Designing a minibinder against an Mrr-like N-terminal domain

The surface covered by this binder was built mainly from the target's helices, with neighbouring loops and a piece of strand, and it mixed aromatic side chains with polar and charged ones. The target was the Mrr-like N-terminal domain-containing restriction system protein of Pandoraea apista, and the binder was a 93-residue miniprotein.

Target sequence: MSYAELDAAILKSVSGGYVTYSYLISKHGRLADSLAKPDYVGERNGWRLIDRRLQALRKRGEITFSRKEGWTIAASQAAEERKS

Starting binder: SKLDDFIEALKETHANGSPSAERRAAADRAFREELPVPPSLRELQNQQLKTLFDNVQAFAVFAKRGEMTLEDLLAQLRALAADVRRRIEEAKQ

The predicted pose of the binder on its target:
Amino acid sequence: MSYAELDAAILKSVSGGYVTYSYLISKHGRLADSLAKPDYVGERNGWRLIDRRLQALRKRGEITFSRKEGWTIAASQAAEERKS
Amino acid sequence: SKLDDFIEALKETHANGSPSAERRAAADRAFREELPVPPSLRELQNQQLKTLFDNVQAFAVFAKRGEMTLEDLLAQLRALAADVRRRIEEAKQ
Repeated sequence: MSYAELDAAILKSVSGGYVTYSYLISKHGRLADSLAKPDYVGERNGWRLIDRRLQALRKRGEITFSRKEGWTIAASQAAEERKS
Repeated sequence: SKLDDFIEALKETHANGSPSAERRAAADRAFREELPVPPSLRELQNQQLKTLFDNVQAFAVFAKRGEMTLEDLLAQLRALAADVRRRIEEAKQ
């Protein structure tokens, strides 16, 4: 299953500065719910999918997390985006 | 209010994990009693409450991983609950 749409939405949200987990869960929860499999009681846990995608993007070096400030674009990614 | 009581009870949840299904159901009923909506806004209310309770569920995970303090998460949940109330009230006008 491709998560490209969700990943792109997350990256767009963090490109403007630091954002919290709560902001990302609130903003992208409906899209993530639509992509998440229902659990055994039928509930879609999109927040867990968002967390997994955040970890994947961090592992790829695209975003970084600071406990103090939250999620943002990694420094190398931000430098790439500023090229003109 | 009963919603504020639920948020205060989340301090216990930090020590013991996610709130029970019973406690969440009671908070959901309390929110709907304190902020009733016409049928045309029921889906908006449902979506806003799911967002709130998804954040509650995530709270225990993130705090246990040391990624947020309890104080920061409670402040964020209080702000989100206020935003949910405001959005629903604006939609009723």

All structures and binding effects described here were predicted by computer, and none was measured in a laboratory. Each mutant was made from the running best, initially the starting binder, and compared with it. Edited residues always belong to the binder.

1. The first mutant was Glu67Phe/Thr69Tyr, both in a loop. Glu67 had hydrogen-bonded to target Tyr21 and rested against target Phe65, while Thr69 had only grazed target Arg67. Computed binding went down sharply. No reliable complex was predicted, perhaps because two bulky rings were hard to fit where smaller polar groups had been.

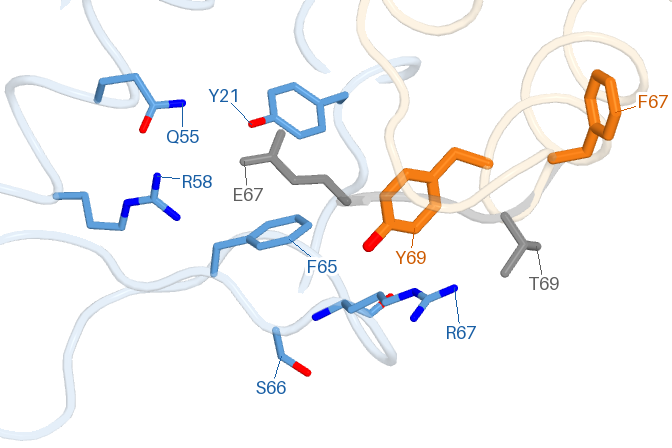
Glu67Phe/Thr69Tyr overlaid on the earlier pose near target Tyr21, Phe65 and Arg67, with old side chains gray, new ones orange and target residues blue. Each close-up shows one of several predicted models, with close polar atoms joined by dashes; the text follows the consensus of the predictions, so the two can differ.

2. Lys50Leu/Thr69Leu changed helix 3 and the loop. Lys50 had formed a salt bridge with target Asp33 and a hydrogen bond to the backbone of target Arg44; Thr69 had brushed target Arg67. The pair was expected to reduce affinity greatly, and the binder's placement became uncertain. Leucine could make neither of the lysine's bonds, a plausible cause.

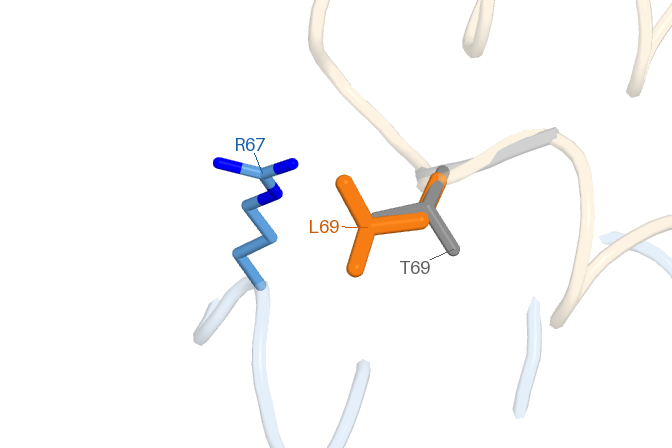
Thr69Leu overlaid on the earlier pose beside target Arg67.

3. In Ala58Arg/Leu80Val, the helix 3 alanine had lain against target Trp47, and the helix 4 leucine had made marginal contact with target Ser22. Computed binding fell steeply, with no dependable pose. A long, charged arginine may not have fitted the space that a methyl group had occupied.

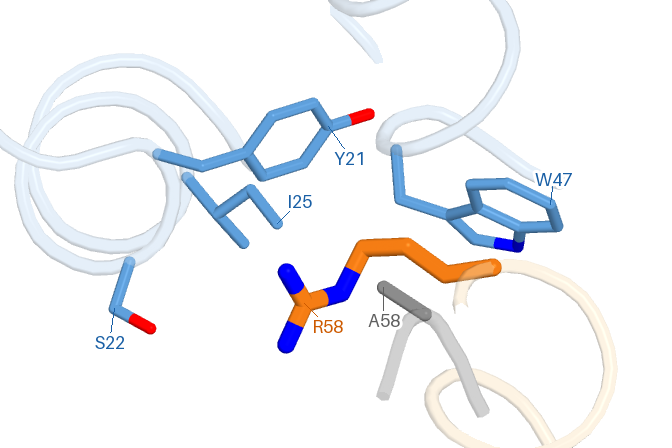
Ala58Arg among target Tyr21, Ser22, Ile25 and Trp47.

4. Next came Phe62Met/Gln76Arg. Phe62, on helix 3, had packed against target Tyr21, Ile25 and Asp51, whereas Gln76, on helix 4, had no consistent partner. A large drop in computed binding followed, and the complex could not be modelled with confidence. Flexible methionine may have been a poor substitute for a flat, rigid ring.

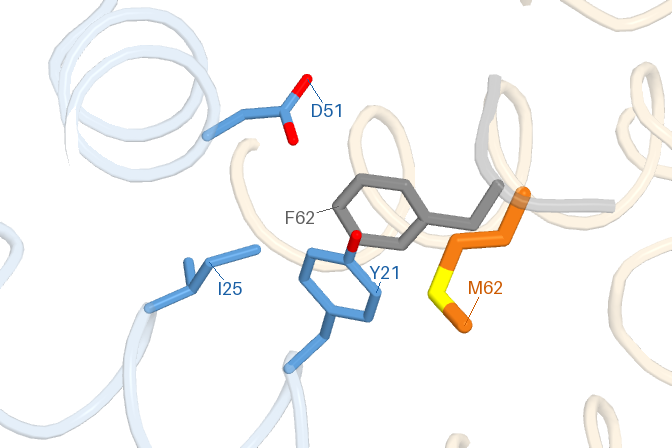
Phe62Met overlaid on the earlier pose near target Tyr21, Ile25 and Asp51.

5. Asn55Phe/Phe62Pro placed both edits in helix 3. Asn55 had touched and hydrogen-bonded to target Ser22, and Phe62 had met target Tyr21, Ile25 and Asp51. This mutant was expected to reduce affinity severely and gave no trustworthy pose. Proline was the likelier culprit, since it removed the ring at 62 and tends to break helices.

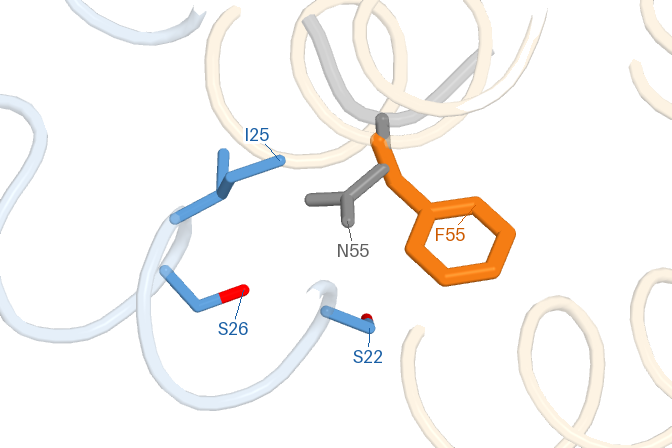
Asn55Phe overlaid on the earlier pose near target Ser22, Ile25 and Ser26.

6. Asp54His/Asn55His altered two neighbours on helix 3. Asp54 had leaned on target Trp47, close to the like charges of target Asp33 and Glu43, and Asn55 had bonded to target Ser22. Computed binding went far down, leaving the pose unresolved. Any relief from charge repulsion was apparently outweighed, for reasons the contacts did not reveal.

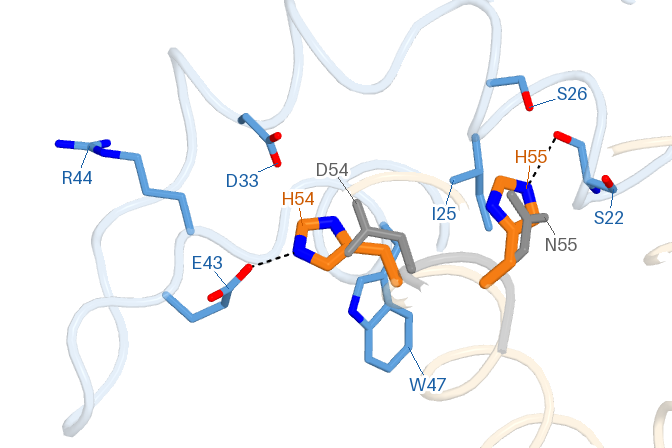
Asp54His/Asn55His with target Ser22, Asp33, Glu43 and Trp47.

7. Arg65His/Gln76Arg replaced a helix 3 arginine that had hydrogen-bonded to target Tyr21 and formed a salt bridge with target Asp51, along with the unengaged Gln76. Computed binding went down. The binder adopted a different pose, with His65 packing against target Tyr21 and Trp71 and hydrogen-bonding to target Asp51 and Trp71; Arg76 found no steady partner. These contacts probably did not make up for the salt bridge.

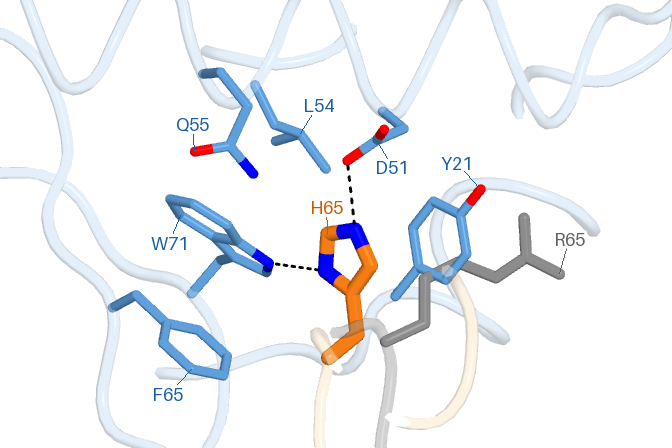
Arg65His near target Tyr21, Asp51 and Trp71, with the old binder laid onto the new pose.

8. Lys50Glu/Gln57Tyr reversed the charge of the lysine that had bound target Asp33 and Arg44, and enlarged a helix 3 glutamine that had touched target Trp47. The combination was expected to reduce affinity heavily. No credible pose emerged, consistent with a glutamate being repelled by target Asp33 and Glu43.

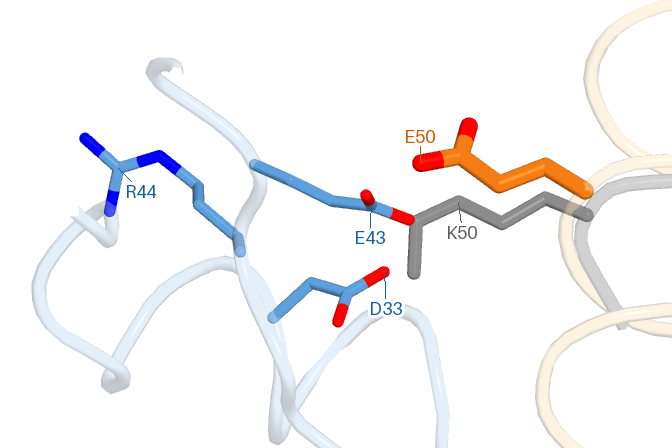
Lys50Glu overlaid on the earlier pose near target Asp33, Glu43 and Arg44.

9. Lys50Leu/Asp54Asn neutralized both the lysine paired with target Asp33 and the aspartate lying near that same acid. Computed binding dropped a long way, without a settled pose. Removing a possible repulsion did not appear to compensate for removing the lysine.

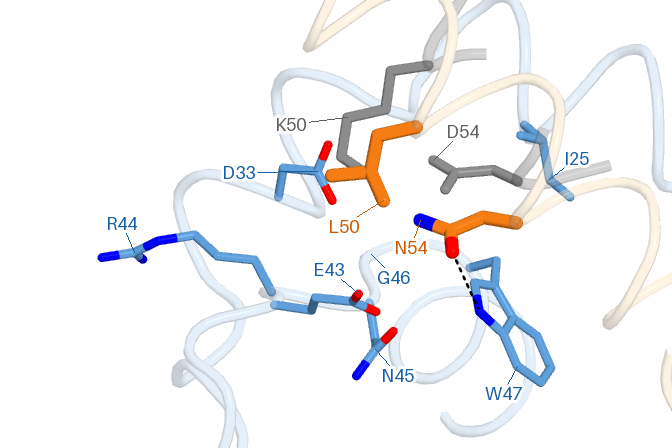
Lys50Leu/Asp54Asn near target Asp33, Glu43, Arg44 and Trp47.

10. Asp54Leu/Phe62Ile put aliphatic side chains where Asp54 had touched target Trp47 and Phe62 had touched target Tyr21, Ile25 and Asp51. Computed binding went down markedly, and the predicted arrangement was unreliable. Hydrophobicity alone may not have sufficed at 62, where isoleucine lacked the ring's reach and shape.

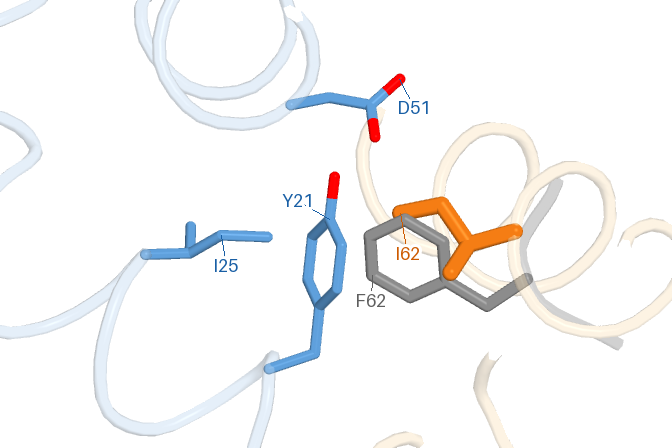
Phe62Ile beside target Tyr21, Ile25 and Asp51.

11. Asn55Phe/Val61Leu enlarged two helix 3 residues: the asparagine bonded to target Ser22 and a valine resting on target Trp47. The pair was expected to enhance affinity greatly, and this mutant became the running best. Phe55 packed against target Tyr21 and Ser22, and Leu61 stayed on target Trp47. Elsewhere, binder Gln57 gained a hydrogen bond to target Trp47, binder Met68 reached target Tyr21, and binder Gln76 bonded to the backbone of target Ser22. Fuller coverage of the two aromatic residues probably helped, though neither edit was tested alone. The result also supported blaming the proline in mutant 5.

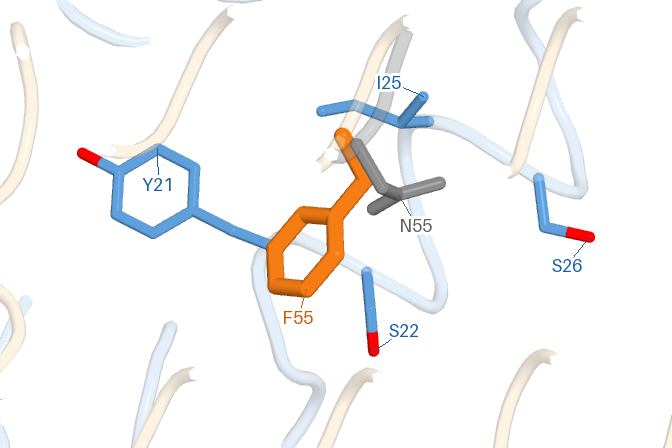
Asn55Phe among target Tyr21, Ser22, Ile25 and Ser26.

12. Lys50Glu/Leu61Trp was built on this new background, where Lys50 had salt bridges to both target Asp33 and Glu43, plus its bond to target Arg44, and Leu61 lay on target Trp47. Computed binding fell drastically, and no firm pose remained. Charge reversal was a likely cause, although tryptophan may also have been too large.

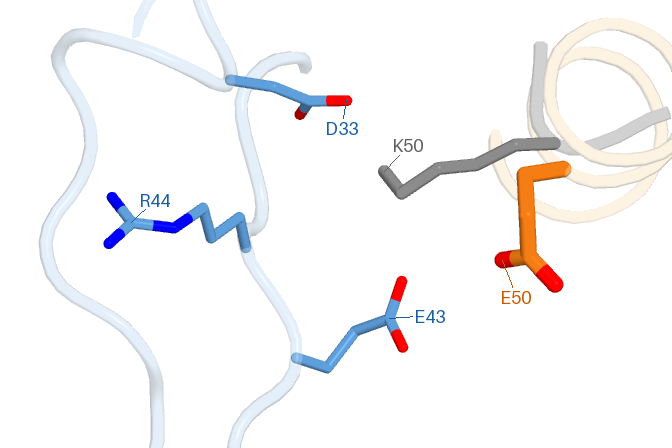
Lys50Glu overlaid on the earlier pose by target Asp33, Glu43 and Arg44.

13. Phe62Tyr/Arg65Tyr changed the ring packed against target Tyr21 and Ile25 and the arginine bonded to target Tyr21 and Asp51. It was expected to reduce affinity by a wide margin, with the binder's position left in doubt. Tyrosine at 65 could not form the salt bridge, and the added hydroxyl at 62 may have fitted badly.

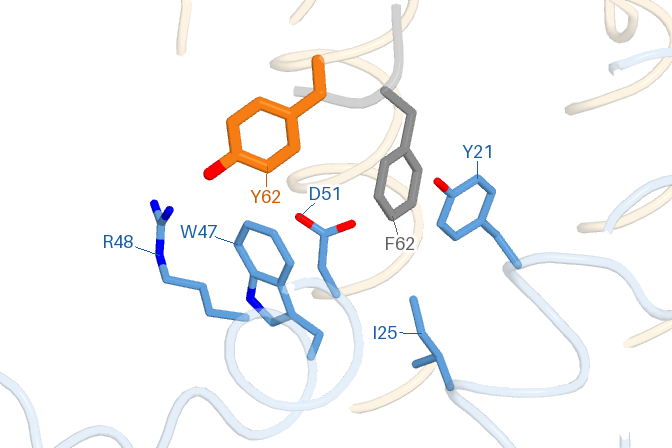
Phe62Tyr overlaid on the earlier pose near target Tyr21, Ile25, Trp47 and Asp51.

14. Asp72Glu/Gln76Glu moved to helix 4. Asp72 had just reached target Arg67, while Gln76 now touched target Thr20 and Ser22 and hydrogen-bonded to Ser22, including its backbone. Computed binding went down steeply. Glu72 gained a salt bridge with target Arg67, but Glu76 kept only a hydrogen bond to target Ser22, and binder Phe55 shifted from target Tyr21 to Ile25. Glutamate lacks the amide's hydrogen-bond donor, which might explain the lost backbone bond.

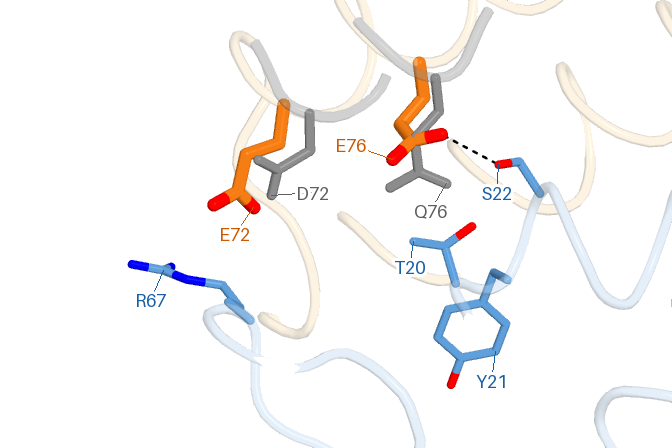
Asp72Glu/Gln76Glu with target Thr20, Tyr21, Ser22 and Arg67.

15. Asp72Leu/Arg87Gln removed two charges from helix 4, where Asp72 had skimmed target Arg67 and Arg87 had hydrogen-bonded to target Ser26. These edits were expected to reduce affinity. Leu72 touched target Lys68, Gln87 held no lasting contact, and binder Phe62 parted from target Ile25. Glutamine was probably too short to reach the serine.

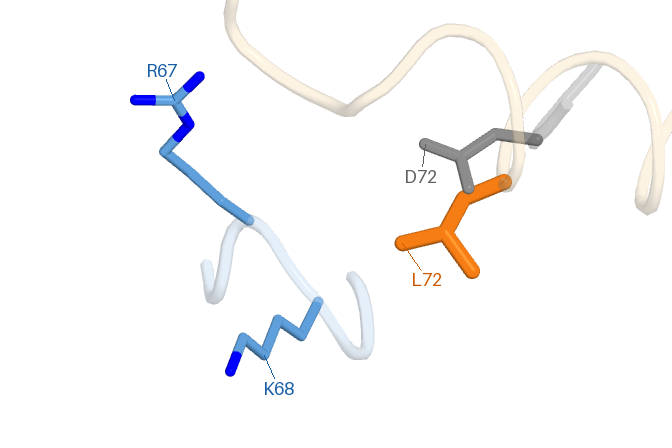
Asp72Leu beside target Arg67 and Lys68.

16. Lys64Arg/Leu73Gly edited helices 3 and 4 at positions that had no steady contact with the target. Computed binding went up, making this the running best. Neither new residue engaged the target, but binder Ala58 and Gln76 gained contacts with target Tyr21, the latter a backbone hydrogen bond. Binder Glu67 lost its bond to that tyrosine and lay near the like charge of target Asp51. A shift in how the helices sat may have been responsible, but the contacts did not clearly explain the gain.

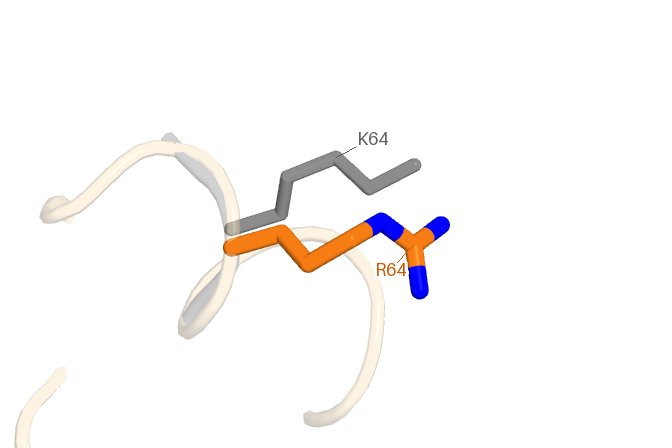
Lys64Arg, with no target residue close enough to be drawn.

17. Glu67Phe/Arg87Leu replaced the loop glutamate, which lay on target Phe65 near target Asp51, and the arginine bonded to the side chain and backbone of target Ser26. Computed binding went down substantially. Phe67 still touched target Phe65, but Leu87 had no partner, binder Phe55 left target Tyr21, and binder Lys50 lost target Glu43. Losing the Ser26 bonds probably contributed, as in mutant 15.

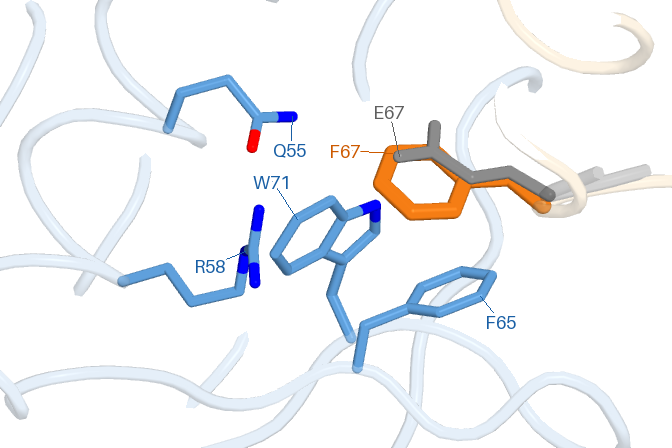
Glu67Phe near target Gln55, Arg58, Phe65 and Trp71.

18. Gln47Asp/Glu67Leu changed a helix 3 glutamine resting on target Arg30 and the glutamate on target Phe65. The mutant was expected to reduce affinity strongly. Asp47 added a salt bridge with target Arg30 and Leu67 stayed on target Phe65, yet binder Lys50, Leu80 and Asp83 lost contacts with target Glu43, Ile25 and Ser26, respectively. The new ion pair seemingly could not offset these losses.

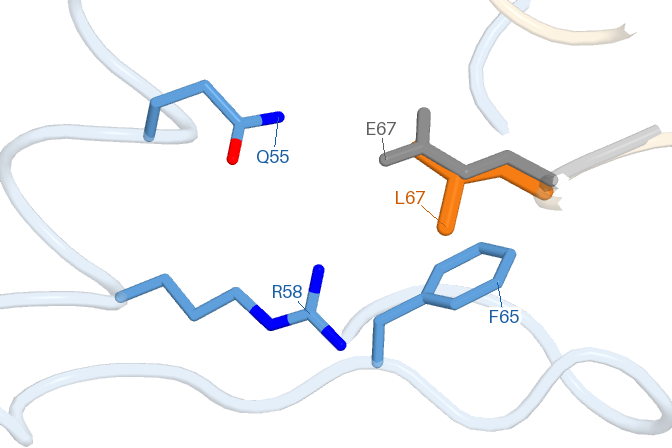
Glu67Leu near target Gln55, Arg58 and Phe65.

19. In Lys50His/Thr69Glu, the lysine had bound target Asp33, Glu43 and Arg44, and the threonine had packed against target Arg67. Computed binding fell far, with no convincing pose. Histidine, shorter and mostly uncharged, was unlikely to bridge the two acids.

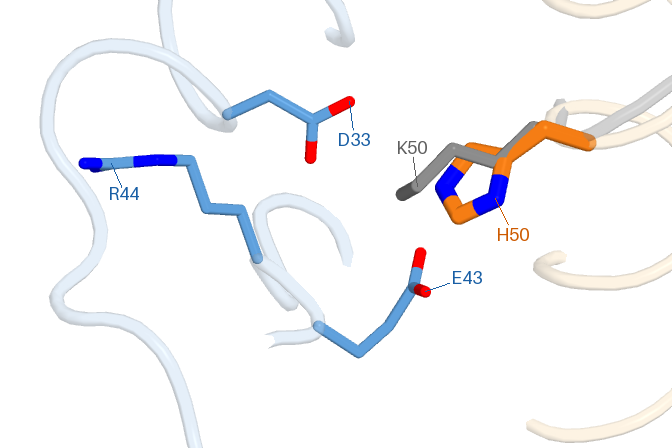
Lys50His overlaid on the earlier pose near target Asp33, Glu43 and Arg44.

The best design overall was mutant 16, carrying Asn55Phe/Val61Leu/Lys64Arg/Leu73Gly. Its interface was confidently modelled, and its computed binding was far above that of the starting binder.

Final binder: SKLDDFIEALKETHANGSPSAERRAAADRAFREELPVPPSLRELQNQQLKTLFDFVQAFALFARRGEMTLEDGLAQLRALAADVRRRIEEAKQ

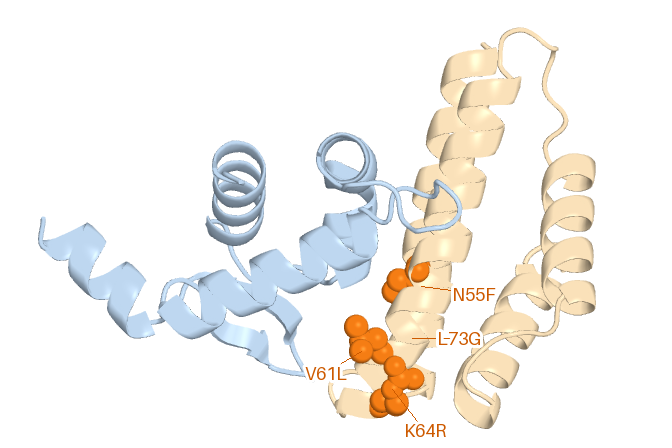
The final complex, with the target pale blue, the binder pale orange and side chains that differ from the start as orange spheres.

Because edits always came in pairs, the lessons for single positions remained inferences. The predictions favored a hydrophobic face on helix 3, with Phe55 and Phe62 against target Tyr21, Leu61 against target Trp47, and a small Ala58 touching both. Around it they favored long positive side chains, Lys50 for target Asp33 and Glu43 and Arg65 for target Asp51. On helix 4 they favored hydrogen-bonding residues: Gln76 for the backbone of target Tyr21 and Ser22, and Arg87, alongside Asp83, for target Ser26.

The predictions argued against replacing binder Lys50 or Phe62, since every such mutant lost a reliable pose, and against shortening the arginines at 65 and 87. They also gave no support to replacing binder Asp54 or Glu67, despite the nearby like charges, or to adding peripheral salt bridges at the expense of existing contacts.